The binder covered a mixed surface of loops, strands and helices on peptide deformylase from the Patescibacteria group, where charged side chains lay among aromatic and aliphatic ones.

Target sequence: MILPITTYPTPSLFEASEHIDAPFLLRKETQTLIDNMIDTMYADDGIGLAAPQIGKNIQLCVIGRDAFKDHDNPQDTALINPRWEPMSRKKVWDTEGCLSVPKTYGKVRRYKEIRVVAKDRTGKELIFEAKGFLARVIQHEVDHLNGILFIDKAKGIYTV

Starting sequence of the 63-residue minibinder: MSRPIRSRVEFFYKDGSRETKIVETIEEAAYEAHKRIEEGALKVRAFNLDDGDRLLFEIEVPQ

A model of the two together, with the target as the first chain:
Amino acid sequence: MILPITTYPTPSLFEASEHIDAPFLLRKETQTLIDNMIDTMYADDGIGLAAPQIGKNIQLCVIGRDAFKDHDNPQDTALINPRWEPMSRKKVWDTEGCLSVPKTYGKVRRYKEIRVVAKDRTGKELIFEAKGFLARVIQHEVDHLNGILFIDKAKGIYTV
Amino acid sequence: MSRPIRSRVEFFYKDGSRETKIVETIEEAAYEAHKRIEEGALKVRAFNLDDGDRLLFEIEVPQ
Repeated sequence: MILPITTYPTPSLFEASEHIDAPFLLRKETQTLIDNMIDTMYADDGIGLAAPQIGKNIQLCVIGRDAFKDHDNPQDTALINPRWEPMSRKKVWDTEGCLSVPKTYGKVRRYKEIRVVAKDRTGKELIFEAKGFLARVIQHEVDHLNGILFIDKAKGIYTV
Repeated sequence: MSRPIRSRVEFFYKDGSRETKIVETIEEAAYEAHKRIEEGALKVRAFNLDDGDRLLFEIEVPQ
């Protein structure tokens, strides 16, 4: 099912998201929400979507399989309670856009390589290294879970 | 963030000339559009090559 995307400057986009415990994660409603978020992400040509963007301030995001193309076992992935830390000091500037800030783009500097710790949708520990585009997507989506939009970090913002 | 979408970007200039570029993401298409408008393009269209040339965006500079 396709869910409405919340757009800037809706207040929920600026709020920190709540931790998800195992009972909440395993509810049928939460599993359906994950499926609907994946559907919504693809319907709007997204590679990532965070729960605040559909009006739910919980520590959940989804990443499309094409972001994993240069990593092992590419698949559409839900990240529950995700956190990351840089694996090196290297940062890269590249252009970002956001489904919640329509027609708006800008250059954002992100870490090139990060280590990610989360739960998968079944509640199992998920730990992996993300590089390049995948690293950028994950940093972008986790920022949403902290109430941060890419425009808060971008230089040279423009509209199309 | 937007997913990688192979995009055809068309640029239209005052003298009636056109330019076309293929890029691998919407973000690249938007960047190219922004750059060419700063350099004098009057209109830019971007199309999704992976979805029947569906229009991604259009920019027309006010005259």

Nothing was tested at the bench, so all structures and all effects on binding are a model's predictions.

At the start, the binder's N-terminal loop lay along the target's Asp45 to Ile47 loop. Its first helix faced target Thr95, Glu96, Tyr105, Lys107 and Tyr158, and its fourth strand reached target Asp45 and Val160. Each variant was built on the working design, the best so far, and replaced it only by outperforming it in silico.

The first variant was R3T/Y31F, and predicted affinity fell. In the binder's N-terminal loop, Arg3 had formed a salt bridge with target Asp45, which a short, neutral threonine could not reproduce. On the binder's helix, Tyr31 had rested against target Lys107 and now lacked its hydroxyl. The variant could not be placed reliably on the target, and neither mutation could be blamed alone.

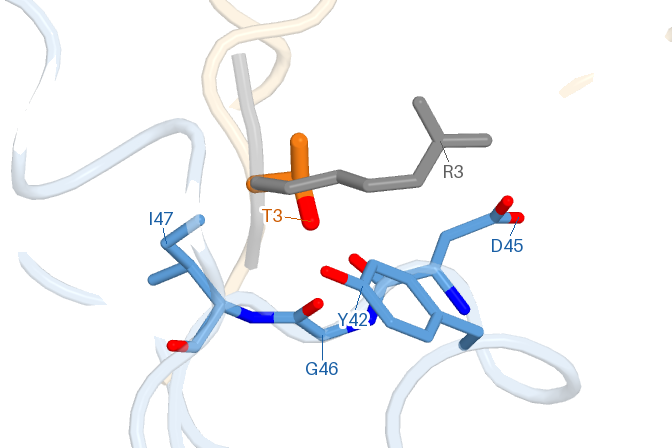
R3T is shown near target Tyr42, Asp45 and Ile47, with the old side chain in gray, the new one in orange and target residues in blue. Dashes in these pictures mark polar contacts in a single prediction; a bond that most other predictions lack is treated as absent in the text.

E27K/I59V underperformed the starting design in silico. The binder's helical Glu27 had lain against target Thr95, Glu96 and Tyr105, and its Ile59, in the fourth strand, against target Val160. Reversing the charge of one or trimming the other may have spoiled the fit, but no dependable complex emerged to show which.

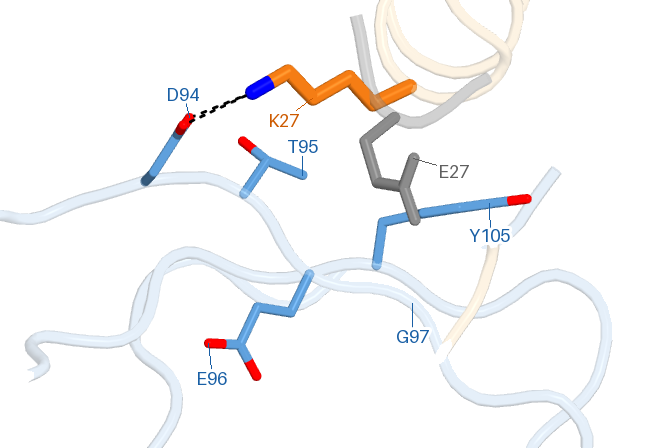
E27K is shown with target Thr95, Glu96 and Tyr105.

With Y31E alone, predicted affinity rose. Where the binder's tyrosine had simply leaned on target Lys107, glutamate formed a salt bridge with it and a hydrogen bond to target Thr95, while its backbone stayed bonded to target Tyr158. These polar partners apparently outweighed the nearby negative charge of target Asp94. Elsewhere, binder Met1 traded a backbone hydrogen bond to target Glu141 for one to Gly97 and came against target Phe133. This variant became the working design.

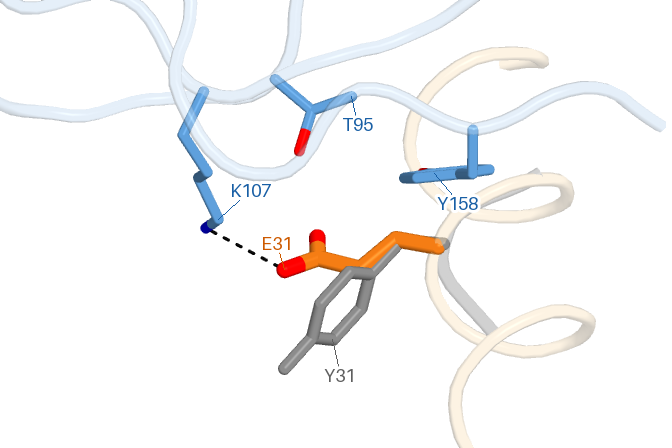
Y31E is shown with target Thr95, Lys107 and Tyr158.

R3Y was predicted to be very harmful. Binder Arg3 had touched target Ile47 and held target Asp45 through both a salt bridge and a backbone hydrogen bond. With tyrosine there was no convincing binding mode, suggesting that a neutral ring could not replace a flexible, positive side chain beside this aspartate.

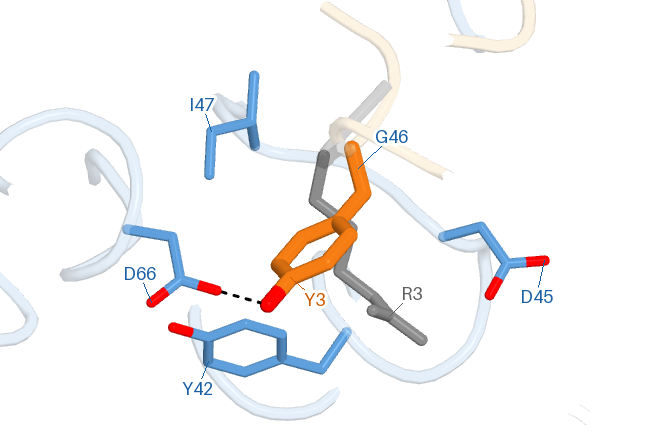
R3Y is shown with target Tyr42, Asp45, Ile47 and Asp66.

For M1I/E27D, predicted affinity fell steeply. The binder's Met1 had nestled among target Glu96, Phe133, Arg136, Val137 and His140. Isoleucine introduced a branch there, while aspartate shortened the helix's reach toward target Thr95, Glu96 and Tyr105. The modelled complex was too uncertain to separate these effects.

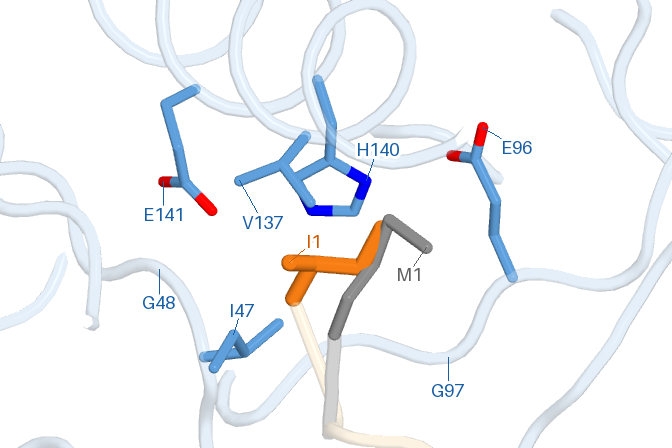
M1I is shown with target Ile47, Glu96, Val137 and His140.

E31P/I59V underperformed badly in silico. Proline removed the binder carboxylate that had paired with target Lys107 and, lacking a backbone NH, may also have distorted the helix. Valine offered target Val160 less surface than isoleucine had. Both remained possible causes, since the variant found no settled position.

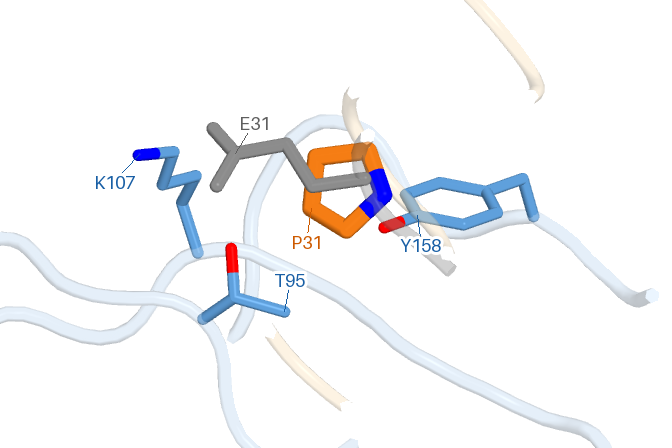
E31P, laid onto the earlier design's pose, is shown with target Thr95, Lys107 and Tyr158.

I5L/E27Y brought a large fall in predicted affinity. Both new side chains kept the old partners: Leu5, in the binder's loop, met target Asp45, and binder Tyr27 met target Thr95, Glu96 and Tyr105. However, binder Arg3 lost its salt bridge, and binder Met1 exchanged its backbone bond to target Gly97 for bonds to Gly48 and Glu141. The harm may therefore have been indirect, arising from a shift of the N-terminal loop.

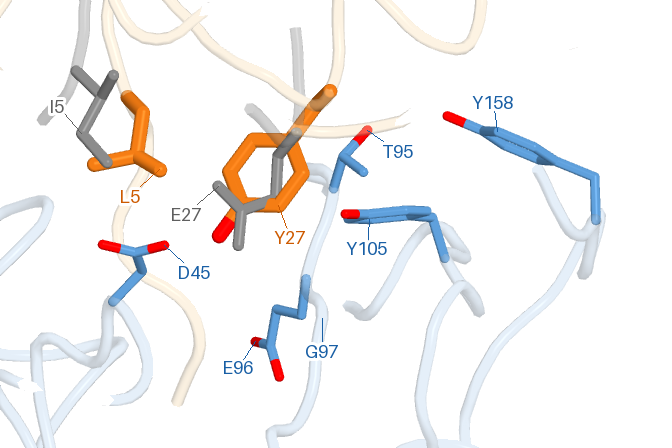
I5L/E27Y is shown with target Asp45, Thr95, Glu96 and Tyr105.

At the same positions, I5Y/E27Q was predicted to be strongly harmful. Tyrosine put a bulky ring where binder Ile5 had touched target Asp45, and glutamine kept the length of binder Glu27 without its charge. Crowding of the loop was one possible cause, though there was no trustworthy structure to confirm it.

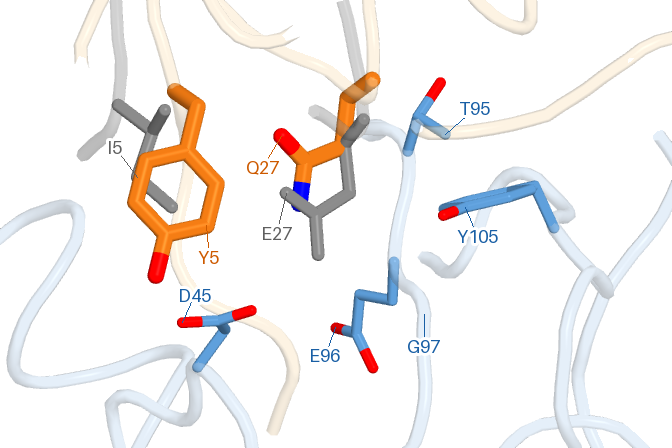
I5Y/E27Q is shown with target Asp45, Thr95, Glu96 and Tyr105.

The single mutation F57T sent predicted affinity sharply down. Phe57, in the binder's fourth strand, had covered target Val160, and without it the binder's placement became uncertain. Threonine suits strands well but was probably too small and polar to maintain this hydrophobic contact.

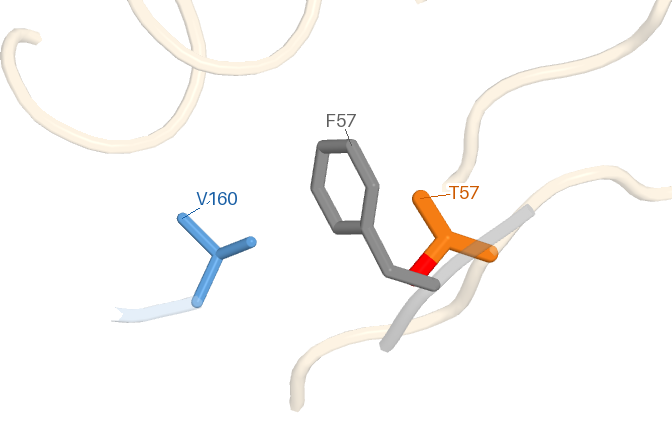
F57T is shown with target Val160.

R3Y/F57I underperformed the working design by a wide margin in silico. Isoleucine kept a hydrophobic group available for target Val160, but the arginine that had paired with target Asp45 was gone, and no reliable complex resulted. Because R3Y had been very harmful alone, this variant revealed little about binder Ile57.

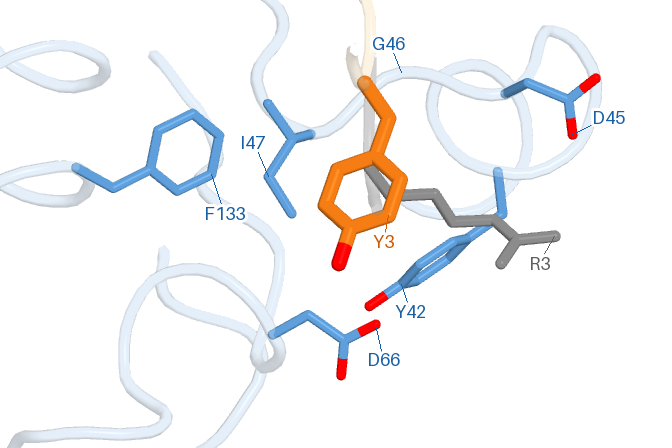
R3Y is shown with target Tyr42, Asp45, Ile47 and Phe133.

With E27I/E31S, predicted affinity fell a long way. The binder's helix lost both interface glutamates, and its position on the target was left unresolved. Serine could not form the salt bridge with target Lys107, and a β-branched isoleucine may have fitted poorly against target Thr95 and Tyr105.

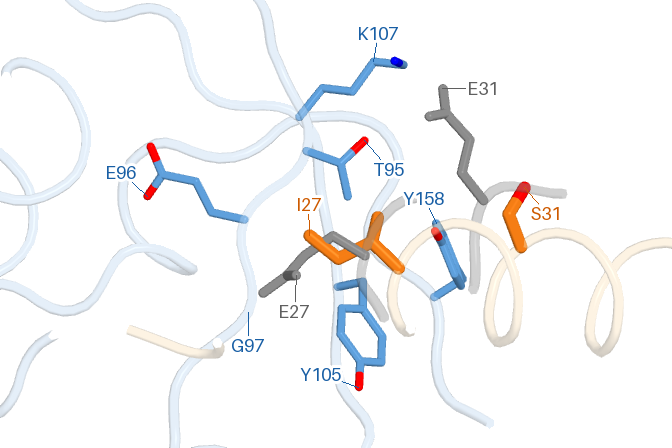
E27I/E31S is shown with target Thr95, Glu96, Tyr105 and Lys107.

H34V was predicted to be very harmful by itself. On the binder's helix, His34 had rested against target Tyr158. Valine lacks a flat ring and is less suited to helices, and either property could explain why the variant had no well-defined binding mode.

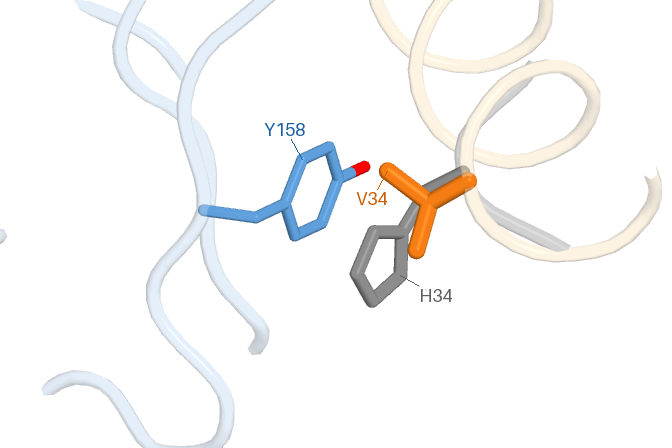
H34V, laid onto the earlier design's pose, is shown with target Tyr158.

Next came R3I/A30W, which greatly underperformed in silico. The binder again lost the charge that had met target Asp45. In addition, its small helical Ala30 had sat against target Tyr105, where tryptophan may have lacked room, although the structure was too doubtful to demonstrate a clash.

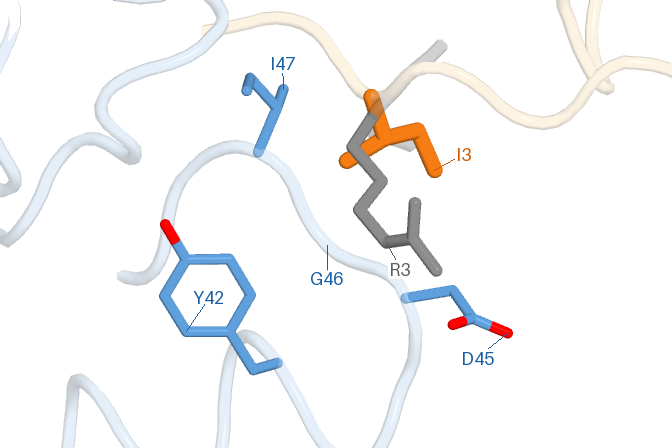
R3I, laid onto the earlier design's pose, is shown with target Tyr42, Asp45 and Ile47.

R3L/A30P also caused a steep fall in predicted affinity. Leucine could form no salt bridge with target Asp45, and proline risked bending the binder's helix where it met target Tyr105. Either might have accounted for the absence of a credible complex.

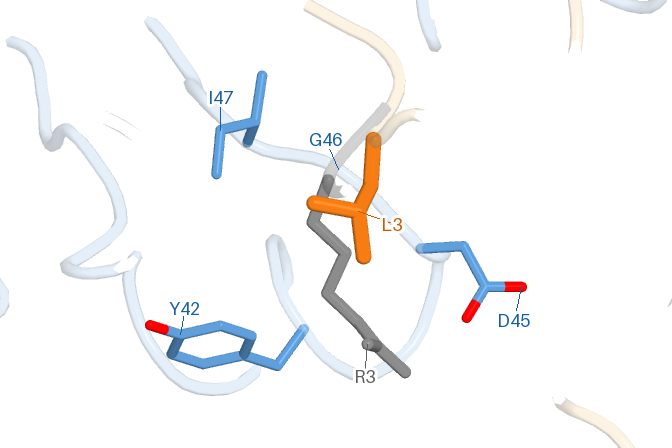
R3L is shown with target Tyr42, Asp45 and Ile47.

M1F/I59M was predicted to be highly harmful. A rigid ring may have been too broad for the space that binder Met1 had filled near target Phe133 and His140, while methionine changed the shape presented to target Val160. No dependable arrangement emerged to distinguish these explanations.

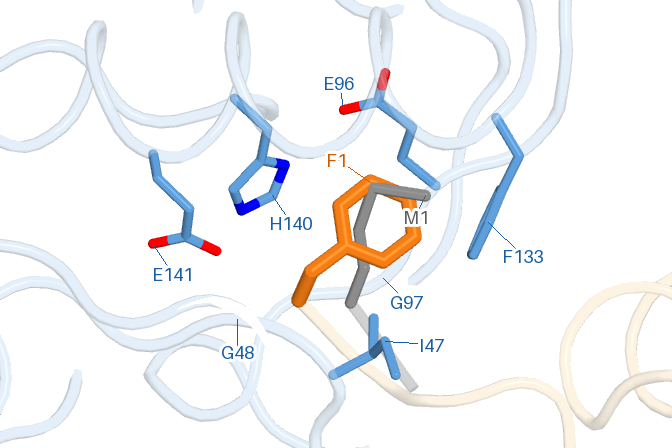
M1F is shown with target Ile47, Glu96, Phe133 and His140.

S2G/I59K outperformed the working design in silico. Binder Lys59 preserved the contact with target Val160 and added a hydrogen bond to the backbone of target Thr159, a role suited to its hydrocarbon stem and terminal amine. Binder Gly2, like the serine before it, only grazed the target, but it may have let the loop relax, and binder Arg3 now touched target Tyr42. The credit could not be divided, and both mutations joined Y31E in the working design.

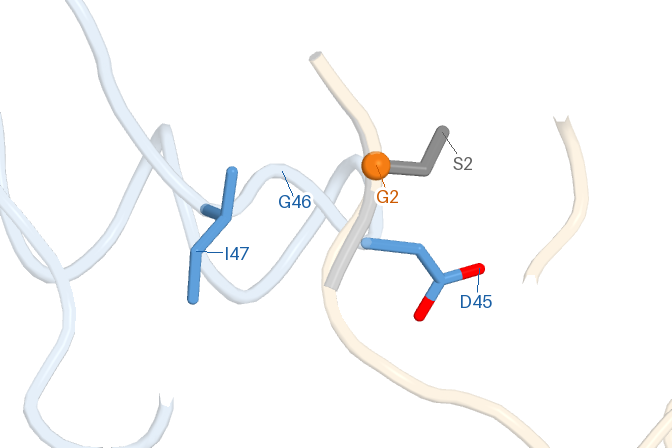
S2G is shown with target Asp45, Gly46 and Ile47.

After E27D/H34N, predicted affinity fell sharply. Binder Asp27 only brushed target Thr95, Gly97 and Tyr105, having lost glutamate's close fit against Thr95, Glu96 and Tyr105. Binder Asn34 still met target Tyr158. The contacts thus pointed toward the shorter acid, although loss of the histidine ring could also have mattered.

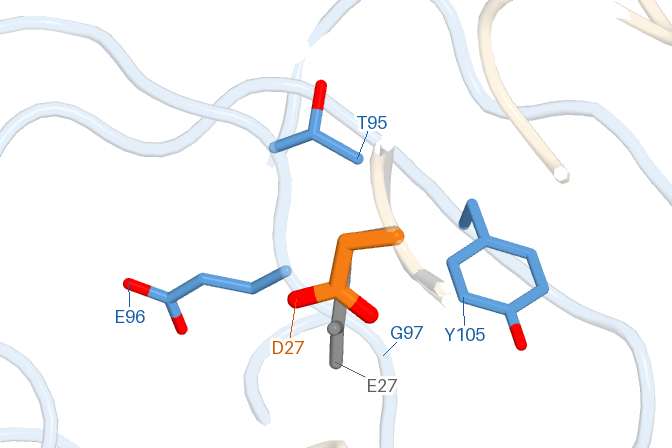
E27D is shown with target Thr95, Glu96, Gly97 and Tyr105.

M1I/D50E was predicted to be helpful, and both mutations were kept. Binder Ile1 retained methionine's packing partners and its backbone hydrogen bonds with target Ile47 and Gly97, and it now pressed against Ile47 as well. Binder Arg3 lost its packing against target Asp45 but kept the salt bridge. Binder position 50, in a loop, made no lasting target contact with either side chain. Extra hydrophobic packing was therefore a plausible but unproven source of the gain. In hindsight, E27D was the likelier burden in M1I/E27D.

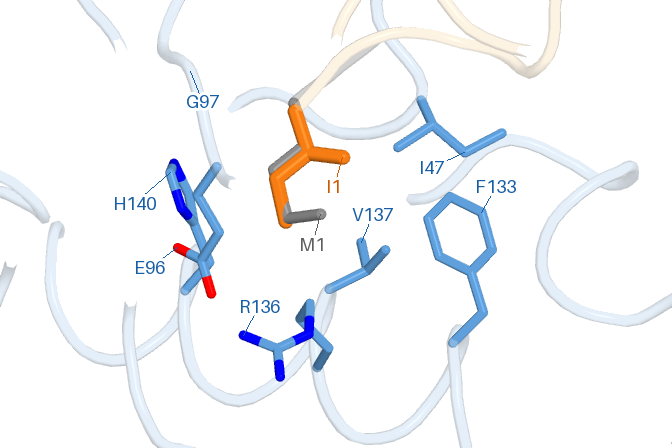
M1I is shown with target Ile47, Glu96, Phe133, Arg136, Val137 and His140.

The best design overall carried M1I/S2G/Y31E/D50E/I59K. It far outperformed the starting design in silico, and its interface was predicted with confidence.

Final sequence: IGRPIRSRVEFFYKDGSRETKIVETIEEAAEEAHKRIEEGALKVRAFNLEDGDRLLFEKEVPQ

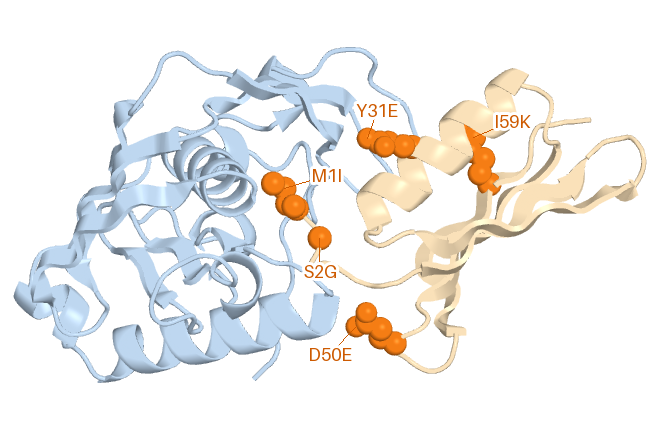
The whole final complex is shown with the target in pale blue, the binder in pale orange and the side chains that differ from the start as orange spheres.

Against this target, the predictions favored an N-terminal loop held by backbone hydrogen bonds, with an aliphatic residue at binder position 1 near target Ile47, Phe133 and Val137, and arginine at position 3 for target Asp45. On the binder's helix, they favored glutamate at 31 for target Lys107 and Thr95, the only gain traced to a single mutation. They also favored keeping glutamate at 27 and alanine at 30 against target Tyr105, and histidine at 34 against target Tyr158. On the binder's strand, the preferred pair was phenylalanine at 57 and lysine at 59, which covered target Val160 and reached the neighboring backbone.

The clearest changes to avoid were R3Y, H34V and F57T, each predicted to be very harmful alone. Paired mutations gave less certain warnings against an aromatic residue at binder position 1, replacement of the binder's Ile5 or Glu27, bulk at position 30, and proline within the helix.